Side-chain substitutions in an antibody Fv designed against a Clostridium DUF3783 protein

The target is a DUF3783 domain-containing protein from Clostridium: MIGLNRKVLLVYGFNEEEKSILKKLVIENKIPSFKCIDKSMATNSLECILCDVDNSKYYGELPEEKVVLFNSCKDKEVTKAISTIKENISMDVIFAMVTETSVKWSFKELLEHLIEEREWFKNNSK

The starting Fv, numbered sequentially along each chain, is: VH: EVQLQESGPSLVKPSQTLSLTCSVTGDSVEDNQWNWIRKFPGNKLEYMGYILNPEMKGYNPSLESRISITRDTSKNQYYLQLNSVTTEDTATYFCARTYNPEILDYWGQGTTLTVSS VL: QAVVTQESALTTSPGETVTLTCRSSTGAITERSLVNWVQEKPDHLFTGLIGGTSNRVPGVPARFSGSLIGDKAALTITGAQTEDEAIYFCALNFRYRFVFGGGTKLTVL

Backbone model:
Amino acid sequence: MIGLNRKVLLVYGFNEEEKSILKKLVIENKIPSFKCIDKSMATNSLECILCDVDNSKYYGELPEEKVVLFNSCKDKEVTKAISTIKENISMDVIFAMVTETSVKWSFKELLEHLIEEREWFKNNSK
Amino acid sequence: EVQLQESGPSLVKPSQTLSLTCSVTGDSVEDNQWNWIRKFPGNKLEYMGYILNPEMKGYNPSLESRISITRDTSKNQYYLQLNSVTTEDTATYFCARTYNPEILDYWGQGTTLTVSS
Amino acid sequence: QAVVTQESALTTSPGETVTLTCRSSTGAITERSLVNWVQEKPDHLFTGLIGGTSNRVPGVPARFSGSLIGDKAALTITGAQTEDEAIYFCALNFRYRFVFGGGTKLTVL
């Protein structure tokens, strides 16, 4: 699928000031470019989002989390982007890689899975 | 062919730090996910943690205060450090790879650690 | 506290079909649980069999298959062989971290 080769960050939950900072970091720190996911895209697969195909519009609720998903980024690019975002924007961000498996999930399904993982390990830490 | 090989001590005293090395051939530790898993007497497996890169590491919460996983890309190795061991840490320790799409495909042969006075 | 549960032991015969199951105490296992199946032979010889619920690791014999059955994950061995006598672990994948079941000892008599 063409979208699997696109070097891009998919970002969700950043406000307008934070997005403005992120645009500067792309230019100045040469981190990979990004595409914003907004709530209305939630039922589209990551594959569709990566290919700029809008198949459905979501009108429900989503958790308020900051998420950065890495697609086709090299190891050093990921490491630099994470450290740069933590230093300049927020320490409270969920970072994950897009995979051959997760690319087929809707963003809503992926977000719920990431939150379930966090809650599961919190509840099983004993 | 991807191969993983654990190395380190077989005996450690209580309260000491366990340090293990996983040597990787046939793949780069800069690619894919690299895990530590241990097997207790009685056949119970425990997932310990992973490293993808210096900014993406994760640990079993039960170990989080004592565990560190690091890598050295120049040697193509990754490491486990487990502080303040007790006899309950006696186990066989394995390194293992997660390959896209999230498959634990290759495992090392394991190294047995005994924690004893 | 979430527990991943497997049969403790199963017995089969050469040529028979046997199914091992994997269940989570926290809810149904789905395709998104990305279930792994791992085989342990003596002495601590671990080999990945299945990941992503049904994707066979290259080189694993075709008699091994992974699936979902109701709320459980399943490993099916179609035409069991004597060399399939081993301990089989399932694992759920939570983003990057795995949670193992207790393992099933398969005996082939």
């Amino acid at each position: 699928m063409i979208g699997l080769n696109r070097k891009v960050l998919l970002v969700y939950g950043f406000n307008e000031e934070e997005k403005s900072i992120l645009k500067k970091l792309v230019i100045e720190n040469k981190i990979p470019s990004f595409k914003c996911i907004d709530k209305s895209m939630a039922t589209n697969s990551l594959e569709c989002i990566l290919c700029d195909v809008d198949n459905s519009k979501y009108y429900g609720e989503l958790p308020e989390e900051k998420v950065v998903l890495f697609n086709s980024c090299k190891d050093k690019e990921v490491t630099k982007a994470i450290s740069t975002i933590k230093e300049n924007i927020s320490m409270d961000v969920i970072f994950a890689m897009v995979t051959e498996t997760s690319v087929k999930w809707s963003f809503k399904e992926l977000l719920e899975h990431l939150i379930e993982e966090r809650e599961w390990f919190k509840n099983n830490s004993k | 062919e991807v191969q993983l090989q654990e190395s380190g001590p077989s005996l450690v005293k209580p309260s000491q730090t366990l340090s293990l090395t996983c040597s990787v051939t046939g793949d780069s530790v800069e690619d894919n996910q690299w895990n530590w898993i241990r097997k207790f007497p009685g056949n119970k497996l425990e997932y310990m943690g992973y490293i993808l890169n210096p900014e993406m590491k994760g640990y079993n919460p039960s170990l989080e205060s004592r565990i560190s996983i690091t890598r050295d890309t120049s040697k193509n190795q990754y490491y486990l450090q487990l502080n303040s061991v007790t006899t309950e840490d006696t186990a066989t320790y394995f390194c293992a790879r997660t390959y896209n799409p999230e498959i634990l495909d290759y495992w090392g042969q394991g190294t047995t650690l005994t924690v004893s006075s | 506290q979430a527990v991943v549960t497997q049969e403790s032991a199963l017995t089969t015969s050469p040529g028979e079909t046997v199914t091992l199951t994997c269940r989570s105490s926290t809810g149904a296992i789905t395709e998104r649980s990305l279930v792994n199946w791992v085989q342990e032979k003596p002495d601590h010889l671990f080999t990945g069999l299945i990941g992503g619920t049904s994707n066979r690791v290259p080189g694993v014999p075709a008699r091994f298959s992974g699936s979902l059955i109701g709320d459980k994950a399943a490993l099916t061995i179609t035409g069991a062989q004597t060399e399939d006598e081993a301990i089989y672990f399932c694992a759920l994948n939570f983003r990057y971290r795995f949670v193992f079941g207790g393992g099933t000892k398969l005996t082939v008599l």

All structures and binding outcomes described here come from computation, and none from experiment.

Trial 1 makes H:Asn53→Ser, L:Tyr96→Phe and L:Val99→Ile, where H: and L: mark the heavy and light chains; target residues carry no prefix. H:Asn53 grazes Asp75, Val78 and Thr79, L:Tyr96 hydrogen-bonds to the Met97 backbone, and L:Val99 rests against Trp120 and Phe121. Predicted binding is much weaker. The variant cannot be placed reliably on the target. Phenylalanine lacks tyrosine's hydroxyl, so a lost hydrogen bond is one plausible cause.

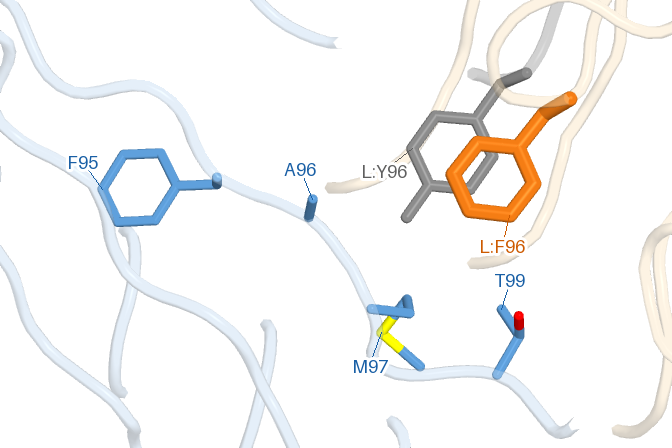
L:Tyr96→Phe, with the old side chain gray, the new one orange, and target residues Phe95, Ala96, Met97 and Thr99 blue. The close-ups each come from a single predicted structure, whose polar contacts are dashed; the discussion ignores those that don't recur across predictions.

Trial 2 combines H:Glu102→Ser, L:Tyr96→Ile and L:Val99→Leu, revisiting both light-chain sites and removing a glutamate that hydrogen-bonds to Thr99 and Thr101. This variant is a far poorer predicted binder, again without a dependable binding geometry. Isoleucine's side chain cannot bond to the Met97 backbone, and serine may be too short to reach the threonines.

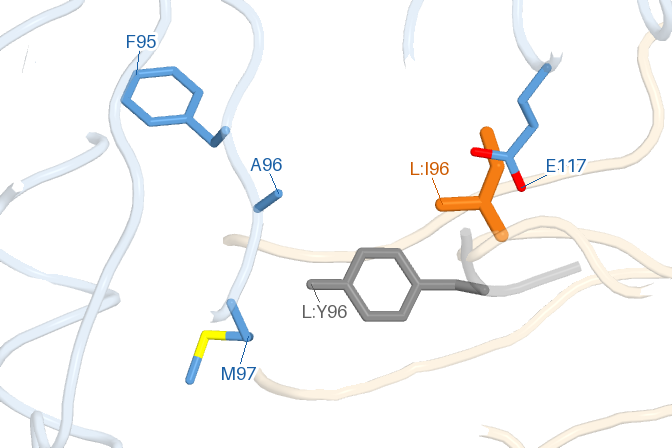
L:Tyr96→Ile beside target residues Phe95, Ala96, Met97 and Glu117.

Trial 3 introduces H:Glu102→Thr, L:Arg97→Leu and L:Val99→Phe. The glutamate and valine make the contacts already described, while L:Arg97 forms a salt bridge with Glu117 and leans on Phe121. The predicted effect is strongly negative. H:Thr102 finds no lasting partner, L:Leu97 keeps Phe121 but trades the salt bridge for a backbone hydrogen bond, and L:Phe99 meets Trp120 and Asn124. Lost polar contacts and extra bulk beside the target's aromatic pair could both contribute.

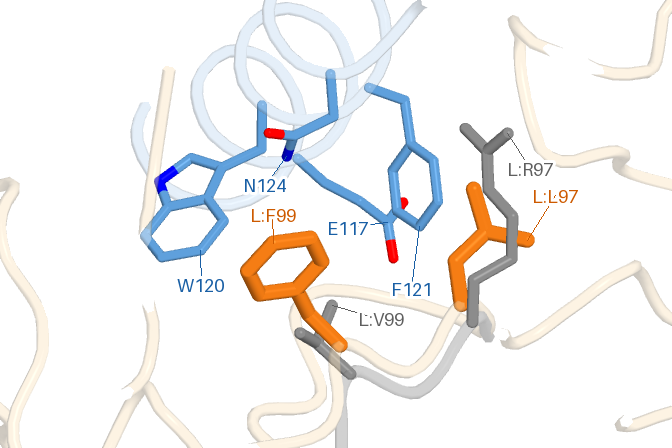
L:Arg97→Leu and L:Val99→Phe with target residues Glu117, Trp120, Phe121 and Asn124.

Trial 4 tests H:Met56→Leu, L:Arg32→Trp and L:Tyr96→Gln. H:Met56 lies against Ile82, Ala96 and Met97, L:Arg32 touches Trp105 and pairs with Glu109, and L:Tyr96 holds the Met97 backbone. The result is expected to be a much weaker binder. H:Leu56 contacts Ile82, Phe95 and Met97, and L:Trp32 keeps its neighbours without the salt bridge. L:Gln96, although polar, makes no stable contact, suggesting that tyrosine's reach and rigidity matter too.

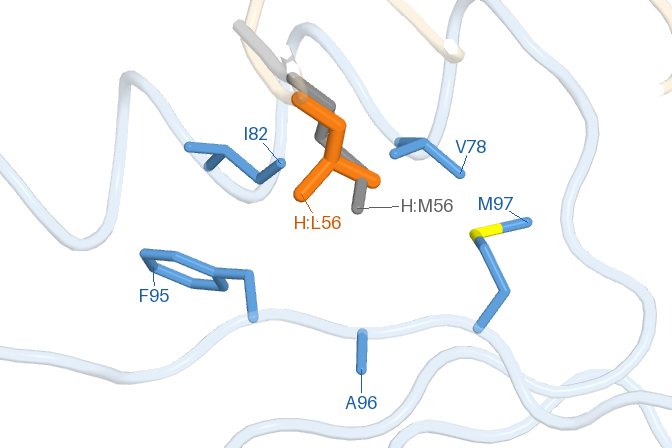
H:Met56→Leu among target residues Val78, Ile82, Phe95, Ala96 and Met97.

Trial 5 makes H:Asn100→Tyr, L:Phe94→Lys and L:Arg97→Met. The asparagine touches Glu100, the phenylalanine covers Glu117 and Trp120, and the arginine pairs with Glu117. Predicted binding is far weaker. H:Tyr100 turns to Met97 and Thr99, while both new light-chain residues contact only Phe121. Giving up aromatic packing and a salt bridge together probably costs more than the tyrosine returns.

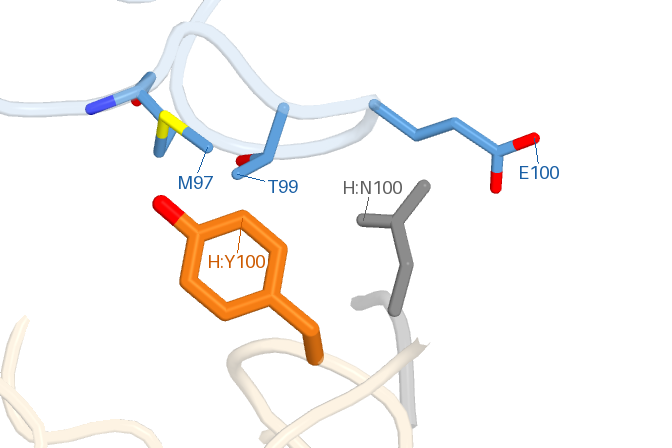
H:Asn100→Tyr near target residues Met97, Thr99 and Glu100.

Trial 6 joins H:Asn100→Tyr with L:Leu34→Tyr and L:Tyr96→Val. Besides the Glu100 and Met97 contacts, this alters a leucine seated against Thr101 and Trp105. The variant is a much poorer predicted binder, so the starting design remains the parent sequence. No trustworthy complex emerges to explain why, though valine cannot supply the hydroxyl that bonds to Met97.

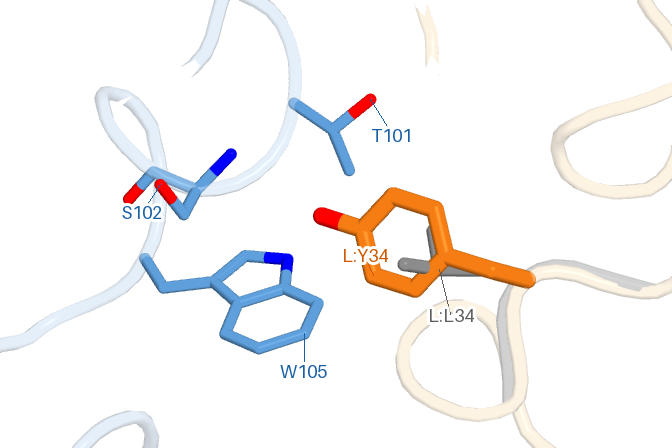
L:Leu34→Tyr, with the variant laid onto the earlier design's pose, beside target residues Thr101, Ser102 and Trp105.

Trial 7 brings H:Asn100→Asp and H:Glu102→Asp, changing the residues that face the target loop from Thr99 to Thr101. The predicted effect is positive, and both substitutions enter the parent sequence. H:Asp100 fits against Thr99 and Glu100 and hydrogen-bonds to the Glu100 backbone, while the shorter H:Asp102 only brushes the threonines. A carboxylate is a good acceptor for a backbone amide, which may outweigh repulsion from the Glu100 side chain. Elsewhere, H:Met56 gains Phe95 and L:Arg32 pairs with Glu112.

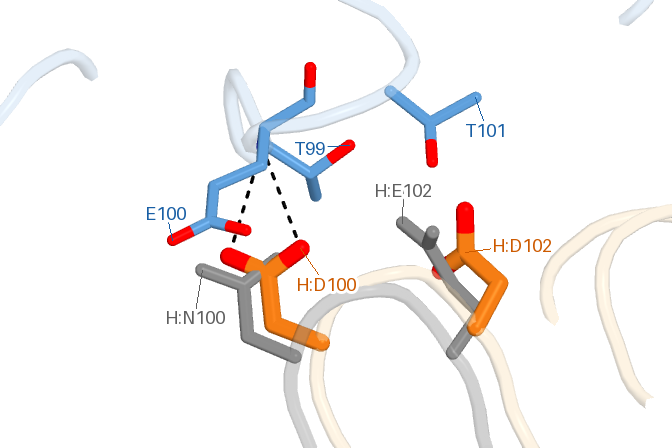
H:Asn100→Asp and H:Glu102→Asp with target residues Thr99, Glu100 and Thr101.

Trial 8 applies L:Thr26→Leu, L:Phe94→Val and L:Arg97→Leu. L:Thr26 touches Trp120, L:Phe94 now spans Glu117, Trp120 and Phe121, and L:Arg97 engages Glu117 and Phe121. Predicted binding is weaker. The new side chains preserve the packing partners, but L:Leu97 cannot form the salt bridge. Since L:Arg95 takes up a bridge to Glu117, the contacts offer no clear explanation.

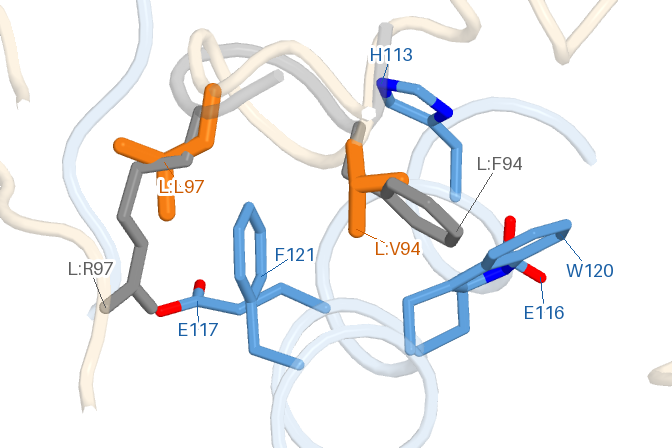
L:Phe94→Val and L:Arg97→Leu with target residues His113, Glu116, Glu117, Trp120 and Phe121.

Trial 9 combines H:Leu52→Ile, L:Val35→Ala and L:Phe94→Val. H:Leu52 rests on Met97, L:Val35 has no regular target partner, and L:Phe94 lies along the Trp120 helix. This is a poorer predicted binder than the parent sequence. H:Ile52 leaves Met97 and merely skims Asp75, L:Ala35 remains out of contact, and L:Val94 keeps the same neighbours. H:Met56 also loses Phe95, so looser packing on that target strand may contribute.

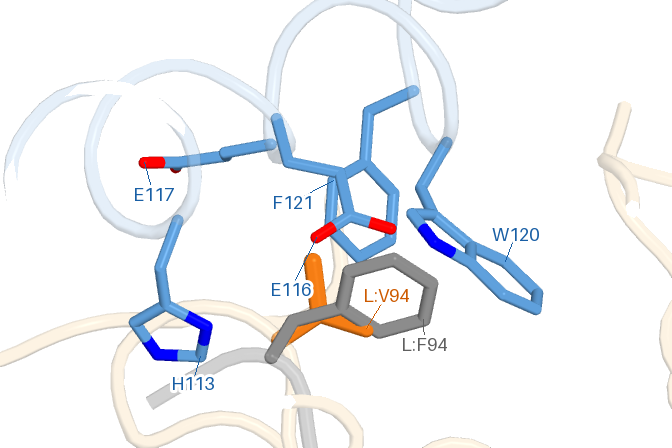
L:Phe94→Val beside target residues His113, Glu116, Glu117, Trp120 and Phe121.

Trial 10 introduces H:Asp102→Trp, L:Leu34→Tyr and L:Phe98→Ser. The aspartate lightly touches Thr99 and Thr101, the leucine abuts Trp105, and the phenylalanine grazes Phe121. The predicted effect is sharply negative. Yet H:Trp102 meets Thr101, and L:Tyr34 contacts Thr101 and hydrogen-bonds to Trp105. L:Ser98 has no steady partner, and contacts with Thr79, Phe95 and Glu112 disappear elsewhere. The local gains may come at the expense of the overall fit.

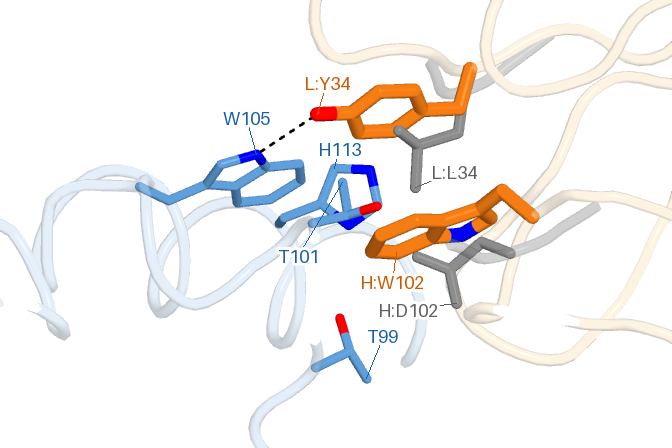
L:Leu34→Tyr and H:Asp102→Trp with target residues Thr99, Thr101, Trp105 and His113.

Trial 11 makes H:Leu52→Ile, L:Arg97→Thr and L:Val99→Thr, at the contacts with Met97, with Glu117 and Phe121, and with Trp120 and Phe121, respectively. The variant is expected to be a far weaker binder. H:Ile52 again leaves Met97, L:Thr97 retains only Phe121, and L:Thr99 scarcely reaches Trp120. Threonine resembles valine in shape, but its hydroxyl probably suits this aromatic surface less well than a methyl group does.

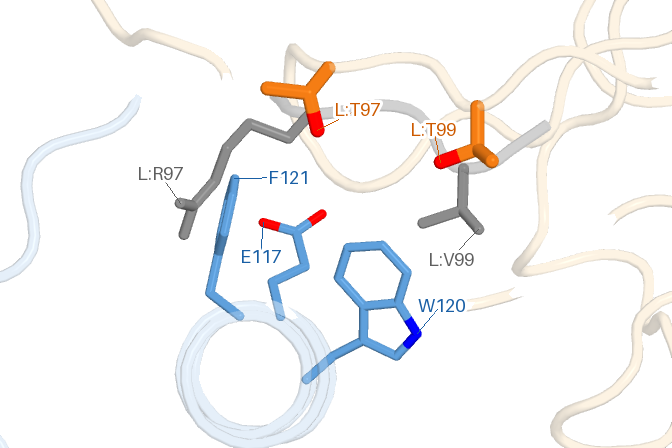
L:Arg97→Thr and L:Val99→Thr near target residues Glu117, Trp120 and Phe121.

Trial 12 tests H:Leu52→Ile, H:Pro101→Tyr and L:Thr26→Leu. The leucine touches Met97, the proline has only glancing contact with Glu100 and Thr101, and the threonine meets Trp120. Predicted binding is stronger, and all three join the parent sequence. H:Tyr101 lies across Met97 and Thr99, H:Ile52 brushes Asp75 and Met97, and L:Leu26 stays on Trp120. The new ring may cover Met97 where H:Ile52 withdraws, although its contribution is not isolated.

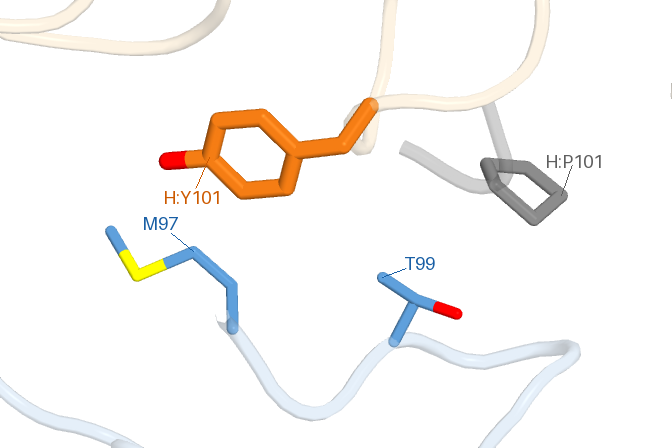
H:Pro101→Tyr, with the old binder laid onto the new pose, beside target residues Met97 and Thr99.

Trial 13 pairs L:Tyr96→Lys with L:Arg97→Gly, replacing the partner of the Met97 backbone and the partner of Glu117 and Phe121. The result is a much poorer predicted binder. L:Lys96 only skims Glu117, and L:Gly97 makes no persistent contact. A flexible cation apparently cannot stand in for the tyrosine, and glycine may loosen the loop as well as removing packing.

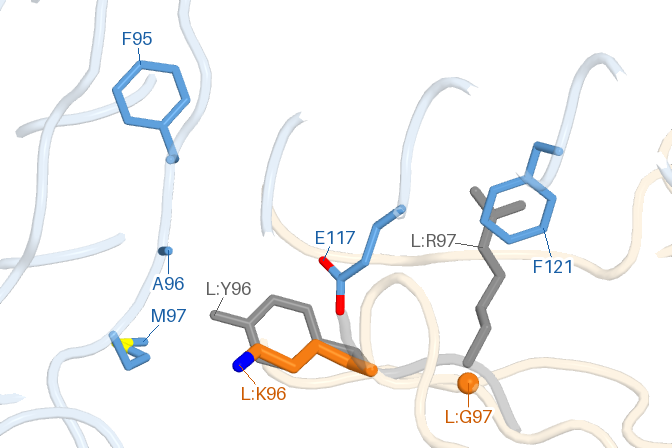
L:Tyr96→Lys and L:Arg97→Gly with target residues Phe95, Ala96, Met97, Glu117 and Phe121.

Trial 14 combines H:Lys57→Ile, L:Phe94→Val and L:Arg97→Leu. H:Lys57 has no stable target contact, L:Phe94 touches Glu116, Glu117 and Trp120, and L:Arg97 still engages Glu117 and Phe121. The predicted effect is positive, and the three substitutions are kept. L:Val94 sits against Glu117, Trp120 and Phe121, L:Leu97 rests on Phe121, and H:Ile57 remains without a partner. L:Arg95 gives up its Glu117 salt bridge and hydrogen-bonds to the Phe95 backbone. The same light-chain pair accompanies weaker predicted binding in trial 8, so its effect may depend on the heavy-chain changes from trial 12, or H:Ile57 may help indirectly.

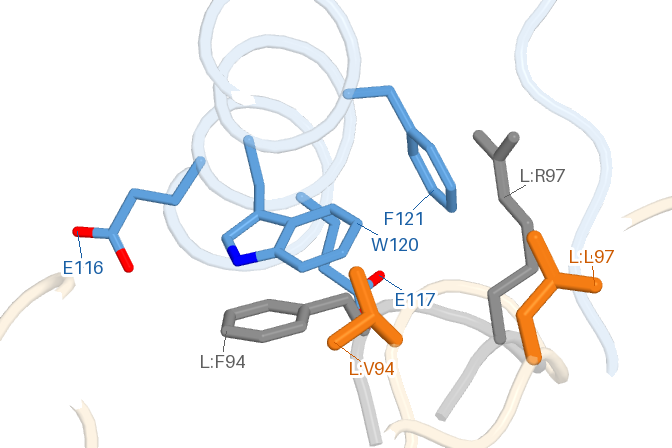
L:Phe94→Val and L:Arg97→Leu beside target residues Glu116, Glu117, Trp120 and Phe121.

The trial 14 design is the best overall and is expected to be a much stronger binder than the start: VH: EVQLQESGPSLVKPSQTLSLTCSVTGDSVEDNQWNWIRKFPGNKLEYMGYIINPEMIGYNPSLESRISITRDTSKNQYYLQLNSVTTEDTATYFCARTYDYDILDYWGQGTTLTVSS VL: QAVVTQESALTTSPGETVTLTCRSSLGAITERSLVNWVQEKPDHLFTGLIGGTSNRVPGVPARFSGSLIGDKAALTITGAQTEDEAIYFCALNVRYLFVFGGGTKLTVL

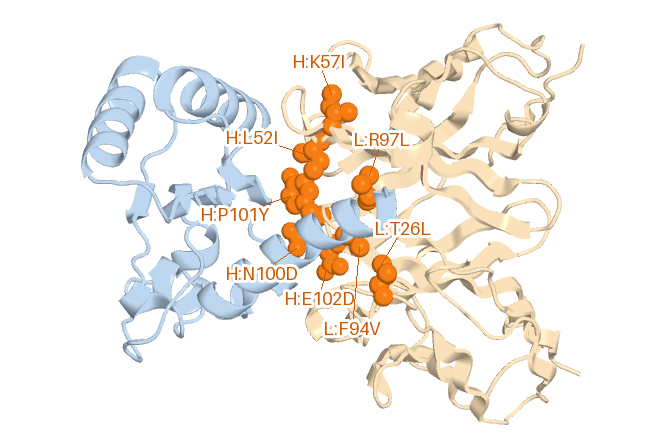
The whole final complex, with the target pale blue, the binder pale orange, and side chains that differ from the start as orange spheres.

The predictions favor a binder that combines hydrogen bonds to the target's exposed backbone with compact nonpolar packing, though every trial changes several residues and each positional preference is therefore an inference. Along Phe95 to Thr101, they favor L:Tyr96, L:Arg95 and H:Asp100 as backbone partners, H:Met56 and an aromatic H:Tyr101 against Met97, and a small acceptor, H:Asp102, at Thr101. Around Trp120 and Phe121, they favor aliphatic L:Leu26, L:Val94, L:Leu97 and L:Val99, provided the heavy-chain changes accompany them. L:Arg32 and L:Leu34 cover Trp105. Salt bridges from H:Glu55 to Lys86 and from H:Arg71 to Asp75 appear in both the starting and final designs but are untested.

The predictions disfavor every variant that replaces L:Tyr96, makes L:Val99 larger or polar, or puts tyrosine in place of L:Leu34. A salt bridge to Glu117, by contrast, appears dispensable when the surrounding packing and backbone hydrogen bonds are in place.